Fitting a minibinder to a Silvimonas Ysc84 domain protein

A binder for this site must cover greasy side chains and exposed backbone while accommodating the charged groups beside them. The target is a Ysc84 actin-binding domain-containing protein from Silvimonas, and the binder is a helical protein of 90 residues. Every structure and outcome here is computed, and none comes from measurement.

Target sequence: MKRFVWPALRWLAPTLVAVWLCSPAHAVNGSNIAEKRHTVDMNTRDLVDKLEKTDPELKAKIDQSVGFGAFTNGGMGILLPGGFGTGMVKTTGTDKKTYMRMFNTPSGWGTGIKTYSVVFVFKTQDGLESFLARGYTLSQYAVDAAKGTGKAAAEVLPGVWMYQLDAKGNVAPELTGKGVKFYLDQELN

Starting binder: MKEKIEKLKKIAKEALEVAKEYQKEDPENENIAYVKYYLKLALKALDEGKLKIFDYILDYTEAPVMFLLDNEFGKILYEKVKELKKIFNQ

Predicted complex (target, then binder):
């Protein structure tokens, strides 16, 4: 009877019931999603807090906007061409958040975004809604529009401004990354 | 498991053929070129048994597909990527 009482069956029976009550697929997806959302939330908060010190004019533009987007460049392109970033769009004056992804262009097909973070300032509701519904691909026009200004800042769509920031939170000297894509995160929303 | 990998390869090969046909219709579309590129890398990862790399490549493939959904080939590619993710996570 020692062999029957000692087998993993007794240990596994309570474990199997607990796993069933937690619903393995839903519980795993739910907790992983919540952690991913939290990471994006923290990255966004840290960026906005940093801007208070490094670029109070950009912070003021965010505060006066209808919404803003904040993205962190993932820098995960060493083993795979291209790279991912994550981010969100937040509507000003609300708790509404829309989680998004950033896809950095493979280096052999164009220049990727080399900066640490990307900020969008939405001056119009139409610009914000268009960005969320269709995503955005960084155009050569936007890259060219920033040339000669000395700042990685441009109006990339009507009522939508893009700023590329270094790791310290300063606007970079050059806007880069033609072909970089920003789009809705299907999993986190 | 060996059966799961063969299923993934079959679907990834089908997706690659769809992307090749789509490129004939729209040969200058960068998003189609990205899809083809990543699907080839995905098949290589499966051949080499690098399943964690394959999983990452599915996310890379999805990004350009999200910009192709106005076309029937693009919709098919999206369904193929979703199916690959579903089977991988079984």
């Amino acid at each position: 009877m020692k062999r029957f009482v000692w087998p993993a069956l007794r240990w596994l029976a309570p474990t199997l019931v607990a796993v069933w009550l937690c619903s393995p697929a839903h519980a795993v997806n739910g907790s992983n999603i919540a952690e991913k959302r939290h990471t994006v939330d923290m990255n966004t908060r840290d960026l906005v807090d940093k801007l208070e010190k490094t670029d109070p004019e950009l912070k003021a533009k965010i505060d006066q906007s209808v919404g803003f987007g904040a993205f962190t460049n993932g820098g995960m392109g060493i083993l795979l061409p291209g790279g991912f970033g994550t981010g969100m769009v937040k509507t000003t004056g609300t708790d509404k958040k829309t989680y998004m992804r950033m896809f950095n262009t493979p280096s052999g097909w164009g220049t990727g975004i080399k900066t640490y973070s990307v900020v969008f300032v939405f001056k119009t509701q139409d610009g914000l809604e268009s960005f969320l519904a269709r995503g955005y691909t960084l155009s050569q026009y936007a890259v060219d529009a920033a040339k000669g200004t000395g700042k990685a800042a441009a109006e990339v769509l009507p009522g939508v401004w893009m700023y590329q920031l270094d790791a310290k939170g300063n606007v970079a000297p050059e806007l880069t990354g033609k072909g970089v894509k920003f789009y809705l995160d299907q999993e986190l929303n | 498991m060996k059966e799961k990998i063969e299923k993934l390869k079959k679907i990834a090969k089908e997706a690659l053929e769809v992307a090749k046909e789509y490129q004939k219709e729209d040969p200058e579309n960068e998003n189609i070129a990205y899809v083809k590129y990543y699907l080839k890398l995905a098949l290589k990862a499966l051949d080499e048994g690098k399943l964690k790399i394959f999983d990452y490549i599915l996310d890379y493939t999805e990004a350009p597909v999200m910009f192709l959904l106005d076309n029937e080939f693009g919709k098919i590619l999206y369904e193929k990527v979703k199916e690959l993710k579903k089977i991988f996570n079984q």

The binder meets the target's strands and loops mainly through its second and third helices. Target residues are labelled as such, and all others belong to the binder. Each mutant is compared with the working design, the best so far, which is initially the starting binder.

1. Problem: In helix 3, D59 forms a salt bridge with target R101, Y60 hydrogen-bonds to the backbone of target M76, and A63 rests against target F103 and Y183. Suppose D59→N + Y60→F + A63→G is introduced. What happens to binding? Solution: It is predicted to improve, and this becomes the working design. The binder shifts, N59 hydrogen-bonds to target R101, and E62 gains a hydrogen bond to target Y183. F60 loses the backbone bond but still covers target L80, G82, G83 and F84. Glycine may let the helix settle differently, though no edit is isolated.

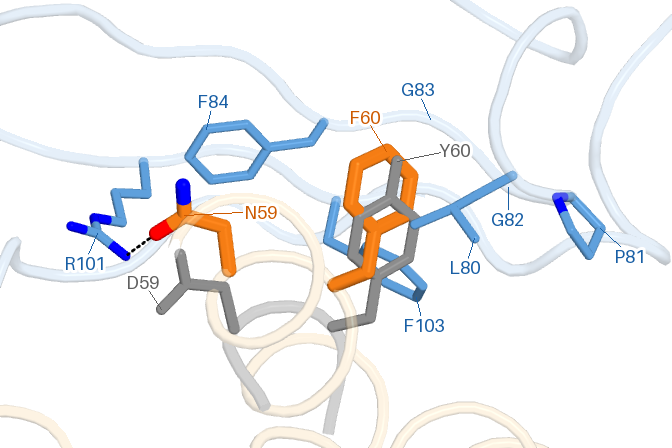
Y60→F and D59→N near target L80, F84 and R101, with old side chains gray, new ones orange and target residues blue. These views use one predicted model apiece and draw its polar contacts as dashes; the text goes by what most predictions agree on, which may be fewer bonds.

2. Problem: E62 pairs with target R101 and bonds to target Y183, while K82 grazes target Q186. Does E62→R + K82→T bind more tightly or more loosely? Solution: Far more loosely, by prediction, and no reliable pose emerges. Arginine at 62 plausibly repels target R101.

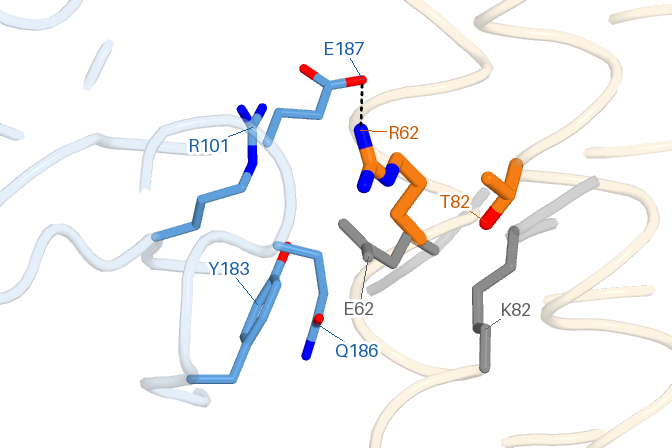
E62→R and K82→T near target R101, Y183 and Q186.

3. Problem: Y37 touches target P81, F60 covers the patch around target G83, and G63 skims target F103 and Y183. How does predicted affinity change with Y37→G + F60→V + G63→S? Solution: It falls. S63 hydrogen-bonds to target Y183, but the binder shifts, position 37 disengages, and E30, N59 and E62 lose hydrogen bonds. Lost aromatic surface or crowding at 63 could be responsible.

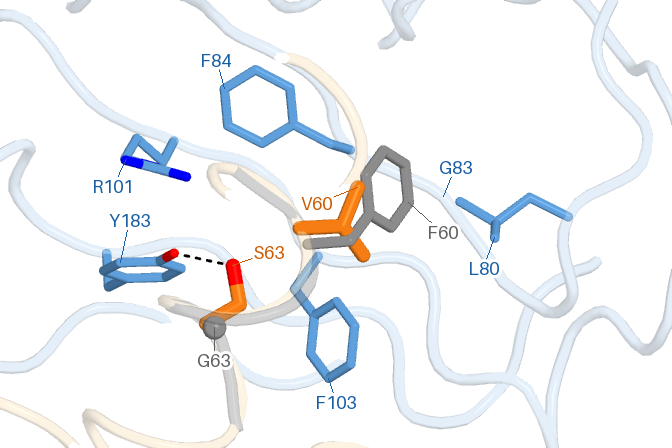
F60→V and G63→S near target F84, F103 and Y183, with the old binder laid onto the new pose.

4. Problem: K52, in helix 3, has no lasting target contact. Does K52→A strengthen, weaken or preserve binding? Solution: It preserves binding, by this prediction, and is not kept. Alanine makes no steady contact either, which probably explains the indifference.

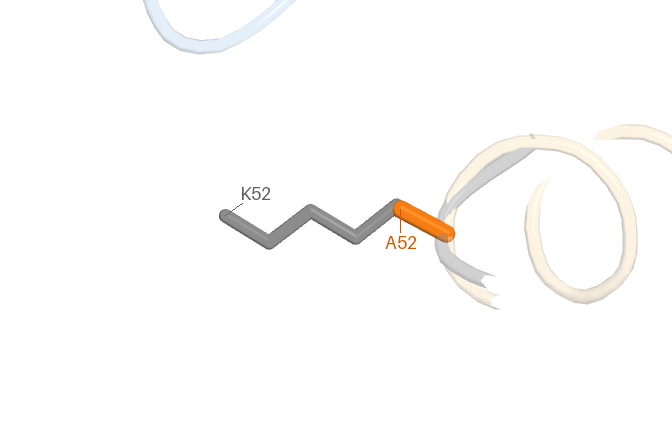
K52→A, with the old binder laid onto the new pose and no target residue near enough to draw.

5. Problem: F60 lies against target L80, G82, G83 and F84. Could F60→E boost binding? Solution: No, predicted binding drops sharply, and the binder cannot be placed with confidence. Burying a carboxylate on this largely nonpolar patch probably strips away its water without supplying a countercharge.

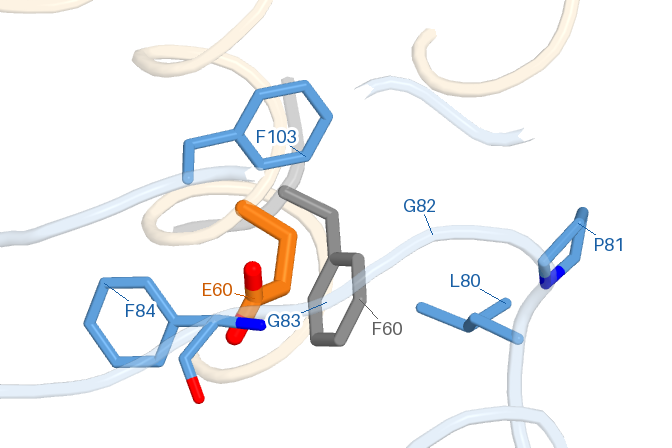
F60→E near target L80, F84 and F103, with the mutant laid onto the earlier pose.

6. Problem: E30 hydrogen-bonds to target S107, N31 brushes target T105, and E62 engages target R101 and Y183. In what direction, if any, does E30→T + N31→T + E62→W move binding? Solution: Steeply downward in the prediction, leaving no dependable pose. Trading a salt bridge for a bulky indole is a plausible cause, though the threonines may contribute.

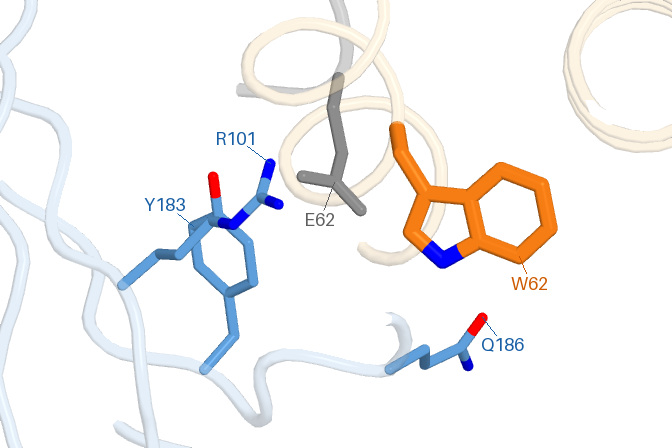
E62→W near target R101, Y183 and Q186.

7. Problem: Suppose F60→S removes the ring lying against target L80 and F84. What happens to binding? Solution: Little change is predicted, and the working design stays. In a shifted pose, serine hydrogen-bonds to the backbone of target F84, while Y34, Y37 and Y38 find additional packing. These gains may offset the missing ring.

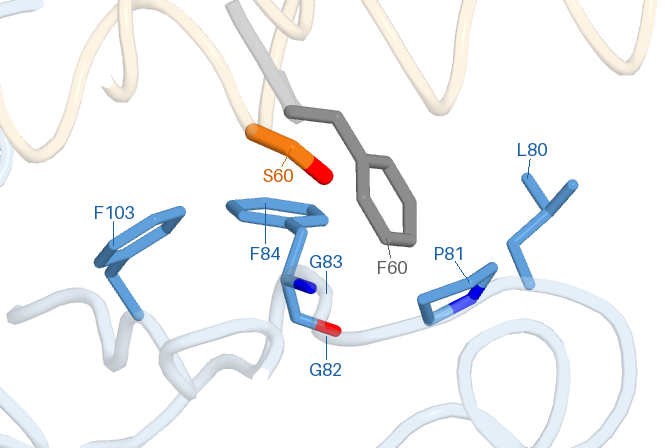
F60→S near target L80, G83 and F84.

8. Problem: Y37 leans on target P81, and E62 engages target R101 and Y183. Does Y37→L + E62→Q bind more tightly or more loosely? Solution: Neither; predicted binding is similar, and the edits are not kept. Leucine still touches target P81, glutamine hydrogen-bonds to target R101, and the binder shifts, pairing K85 with target E187. A neutral polar residue apparently can serve at 62.

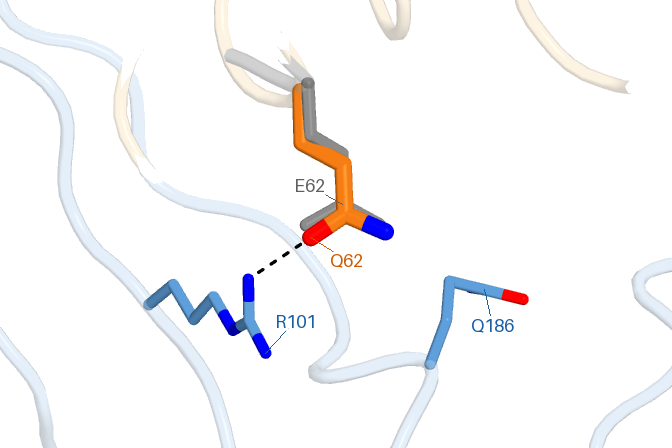
E62→Q near target R101 and Q186, with the old binder laid onto the new pose.

9. Problem: Y34, in helix 2, rests on target P106, and E62 pairs with target R101. How does predicted affinity change with Y34→R + E62→F? Solution: It falls greatly, with no trustworthy pose. Phenylalanine cannot replace the salt bridge, and arginine may fit the proline less well than a flat ring does.

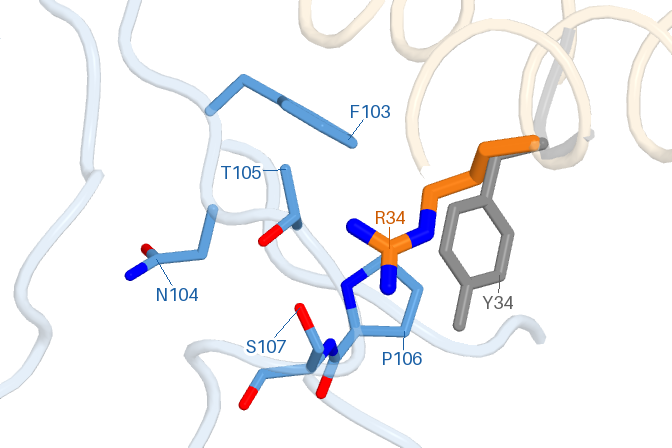
Y34→R near target T105, P106 and S107, with the mutant laid onto the earlier pose.

10. Problem: N59 and E62 both make polar contacts with target R101. Does N59→R + E62→V strengthen, weaken or preserve binding? Solution: It greatly weakens predicted binding, and the pose becomes uncertain. Target R101 presumably loses these partners while facing a new positive charge.

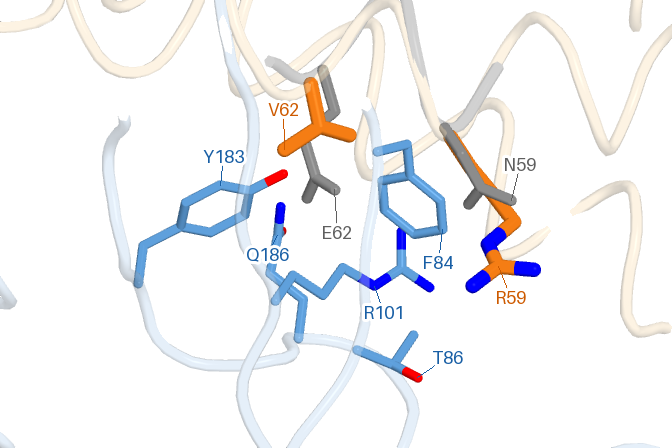
N59→R and E62→V near target F84, R101 and Y183, with the mutant laid onto the earlier pose.

11. Problem: P64, within helix 3, touches target F103. Could P64→A boost binding? Solution: Yes, a large gain is predicted, and this becomes the working design. Alanine keeps the contact, F60 and F67 now also reach target F103, and Y56 meets target I78. Proline lacks the backbone NH used in helical hydrogen bonding, so alanine probably gives a more regular helix that seats its neighbours better.

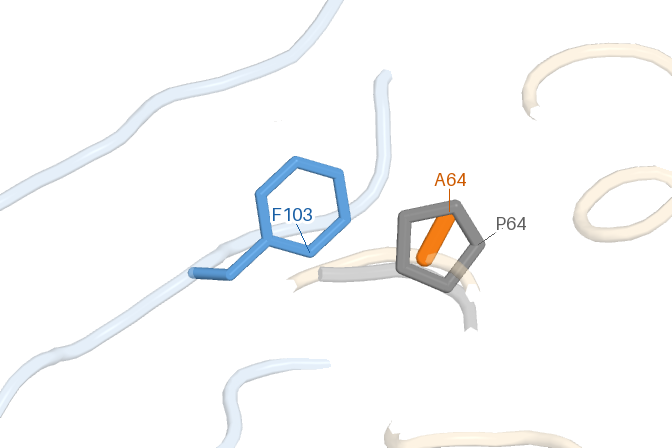
P64→A beside target F103.

12. Problem: Y56 lies against target M76, I78 and L80 and bonds to that loop's backbone. G63 skims target F103 and Y183, and F88 grazes target V28. In what direction, if any, does Y56→E + G63→M + F88→I move binding? Solution: Far downward, by prediction, with no convincing pose. Charge against a greasy loop and bulk at 63 are both plausible causes.

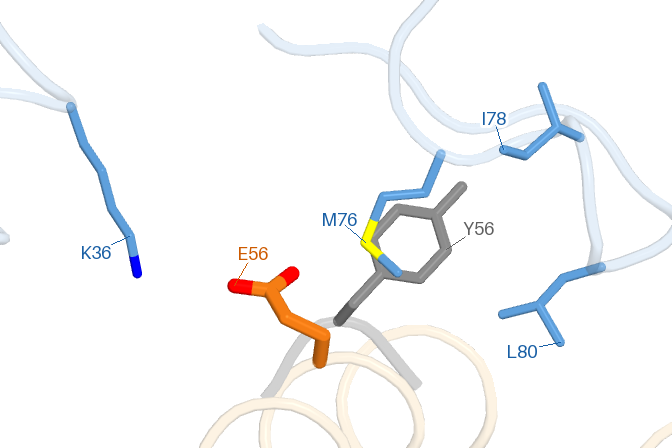
Y56→E near target K36, M76, I78 and L80.

13. Problem: N59 bonds to target R101, F60 covers the patch from target L80 to F103, and G63 scarcely meets target F103. Suppose N59→D + F60→Y + G63→A restores the starting residues. What happens to binding? Solution: It is predicted to weaken greatly. D59 pairs with target K36 and R101 but approaches the like charge of target E187. A63 meets target F84 and F103, the binder shifts, and Y38, Y56 and F67 lose some packing. The added methyl may displace the helix, but the edits are not separated.

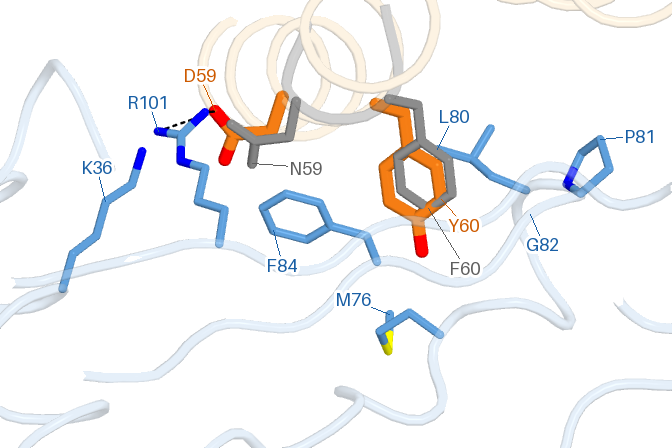
F60→Y and N59→D near target K36, L80, F84 and R101.

14. Problem: N31 only brushes target T105, and D55 forms a salt bridge with target K36. Does N31→L + D55→E bind more tightly or more loosely? Solution: More tightly, by prediction, and both edits join the working design. Leucine settles against target T105 and glutamate keeps the bridge, although E30 loses its bond to target S107. Better nonpolar contact, the longer acid's reach, or both may help.

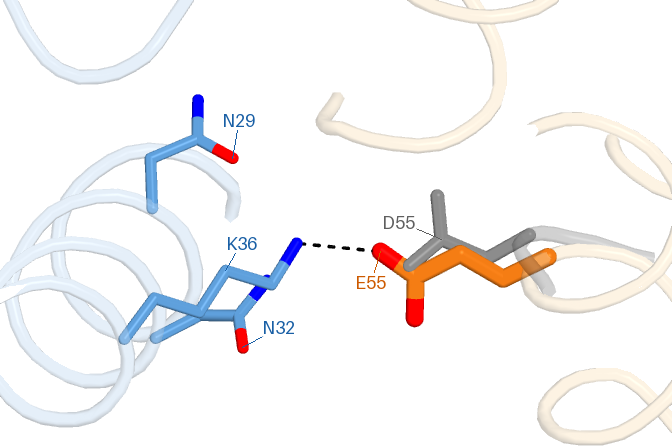
D55→E near target N29, N32 and K36.

15. Problem: N59 bonds to target R101, F60 covers the patch around target G83, and Y78 grazes target Q186. How does predicted affinity change with N59→D + F60→Y + Y78→L? Solution: It holds steady, and the edits are not kept. D59 pairs with target R101, Y60 keeps most of the ring's packing, and L78 makes no lasting contact. This implicates G63→A in mutant 13's loss, although the two mutants also differ elsewhere.

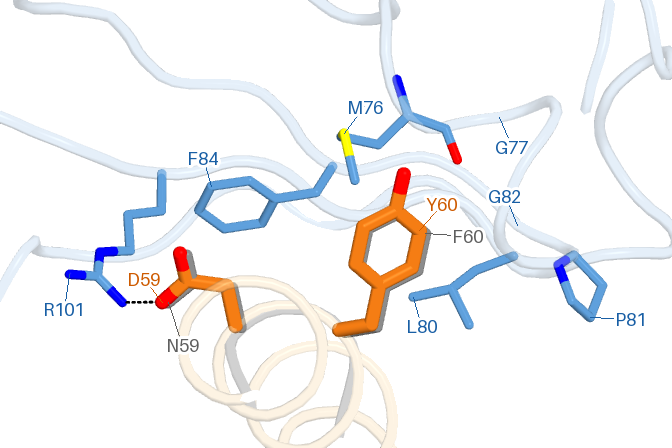
F60→Y and N59→D near target M76, L80, F84 and R101.

16. Problem: E62 pairs with target R101 and lies against target Y183. Does E62→S strengthen, weaken or preserve binding? Solution: It weakens binding, by this prediction. Serine hardly reaches target Y183, and Y38 loses contact with target F103. Unlike glutamine, serine seems too short to engage target R101.

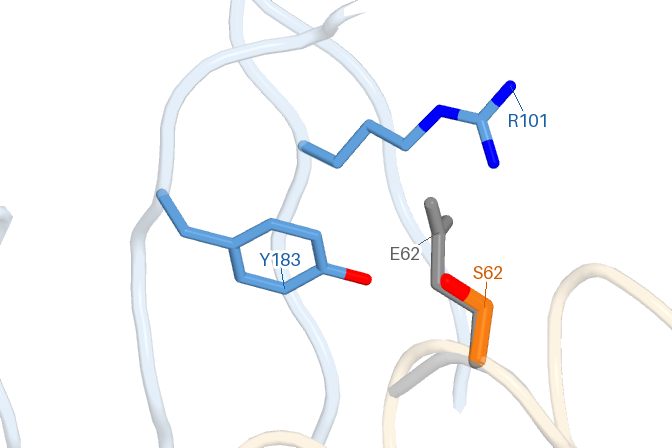
E62→S near target R101 and Y183.

The best design is mutant 14, which carries N31→L + D55→E + D59→N + Y60→F + A63→G + P64→A. It is predicted to bind far better than the starting binder, with a confidently modelled interface.

Final binder: MKEKIEKLKKIAKEALEVAKEYQKEDPENELIAYVKYYLKLALKALDEGKLKIFEYILNFTEGAVMFLLDNEFGKILYEKVKELKKIFNQ

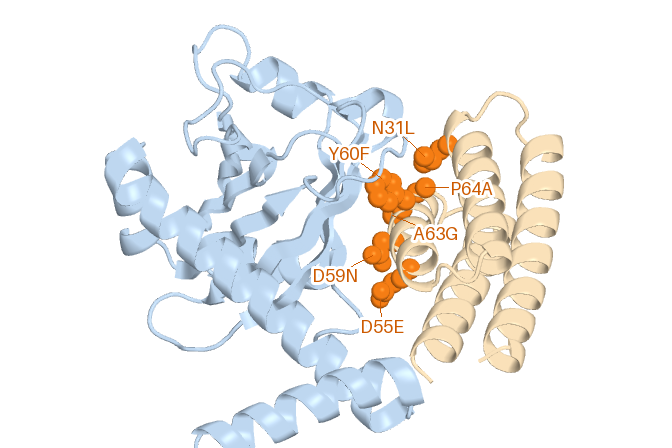
The final complex, with the target pale blue, the binder pale orange and side chains that differ from the start as orange spheres.

The predictions favor a third helix that lies closely across target F84 and F103. Alanine in place of proline at 64 is the clearest single gain, and glycine at 63 appears preferable, though it is only tested in combination. Y56, F60, M66 and F67 supply nonpolar contact, supported from helix 2 by L31 on target T105 and by Y34, Y37 and Y38 around target P81. Position 60 tolerates tyrosine or even serine in the settings tried.

Among the polar contacts, the predictions favor a long partner for target R101 at 62, either glutamate or possibly glutamine. Asparagine or aspartate serves at 59, and an acid at 55 pairs with target K36. They argue against glutamate at 60 and serine at 62 and, less directly, against charge at 56, bulk at 63, and positive or hydrophobic side chains facing target R101.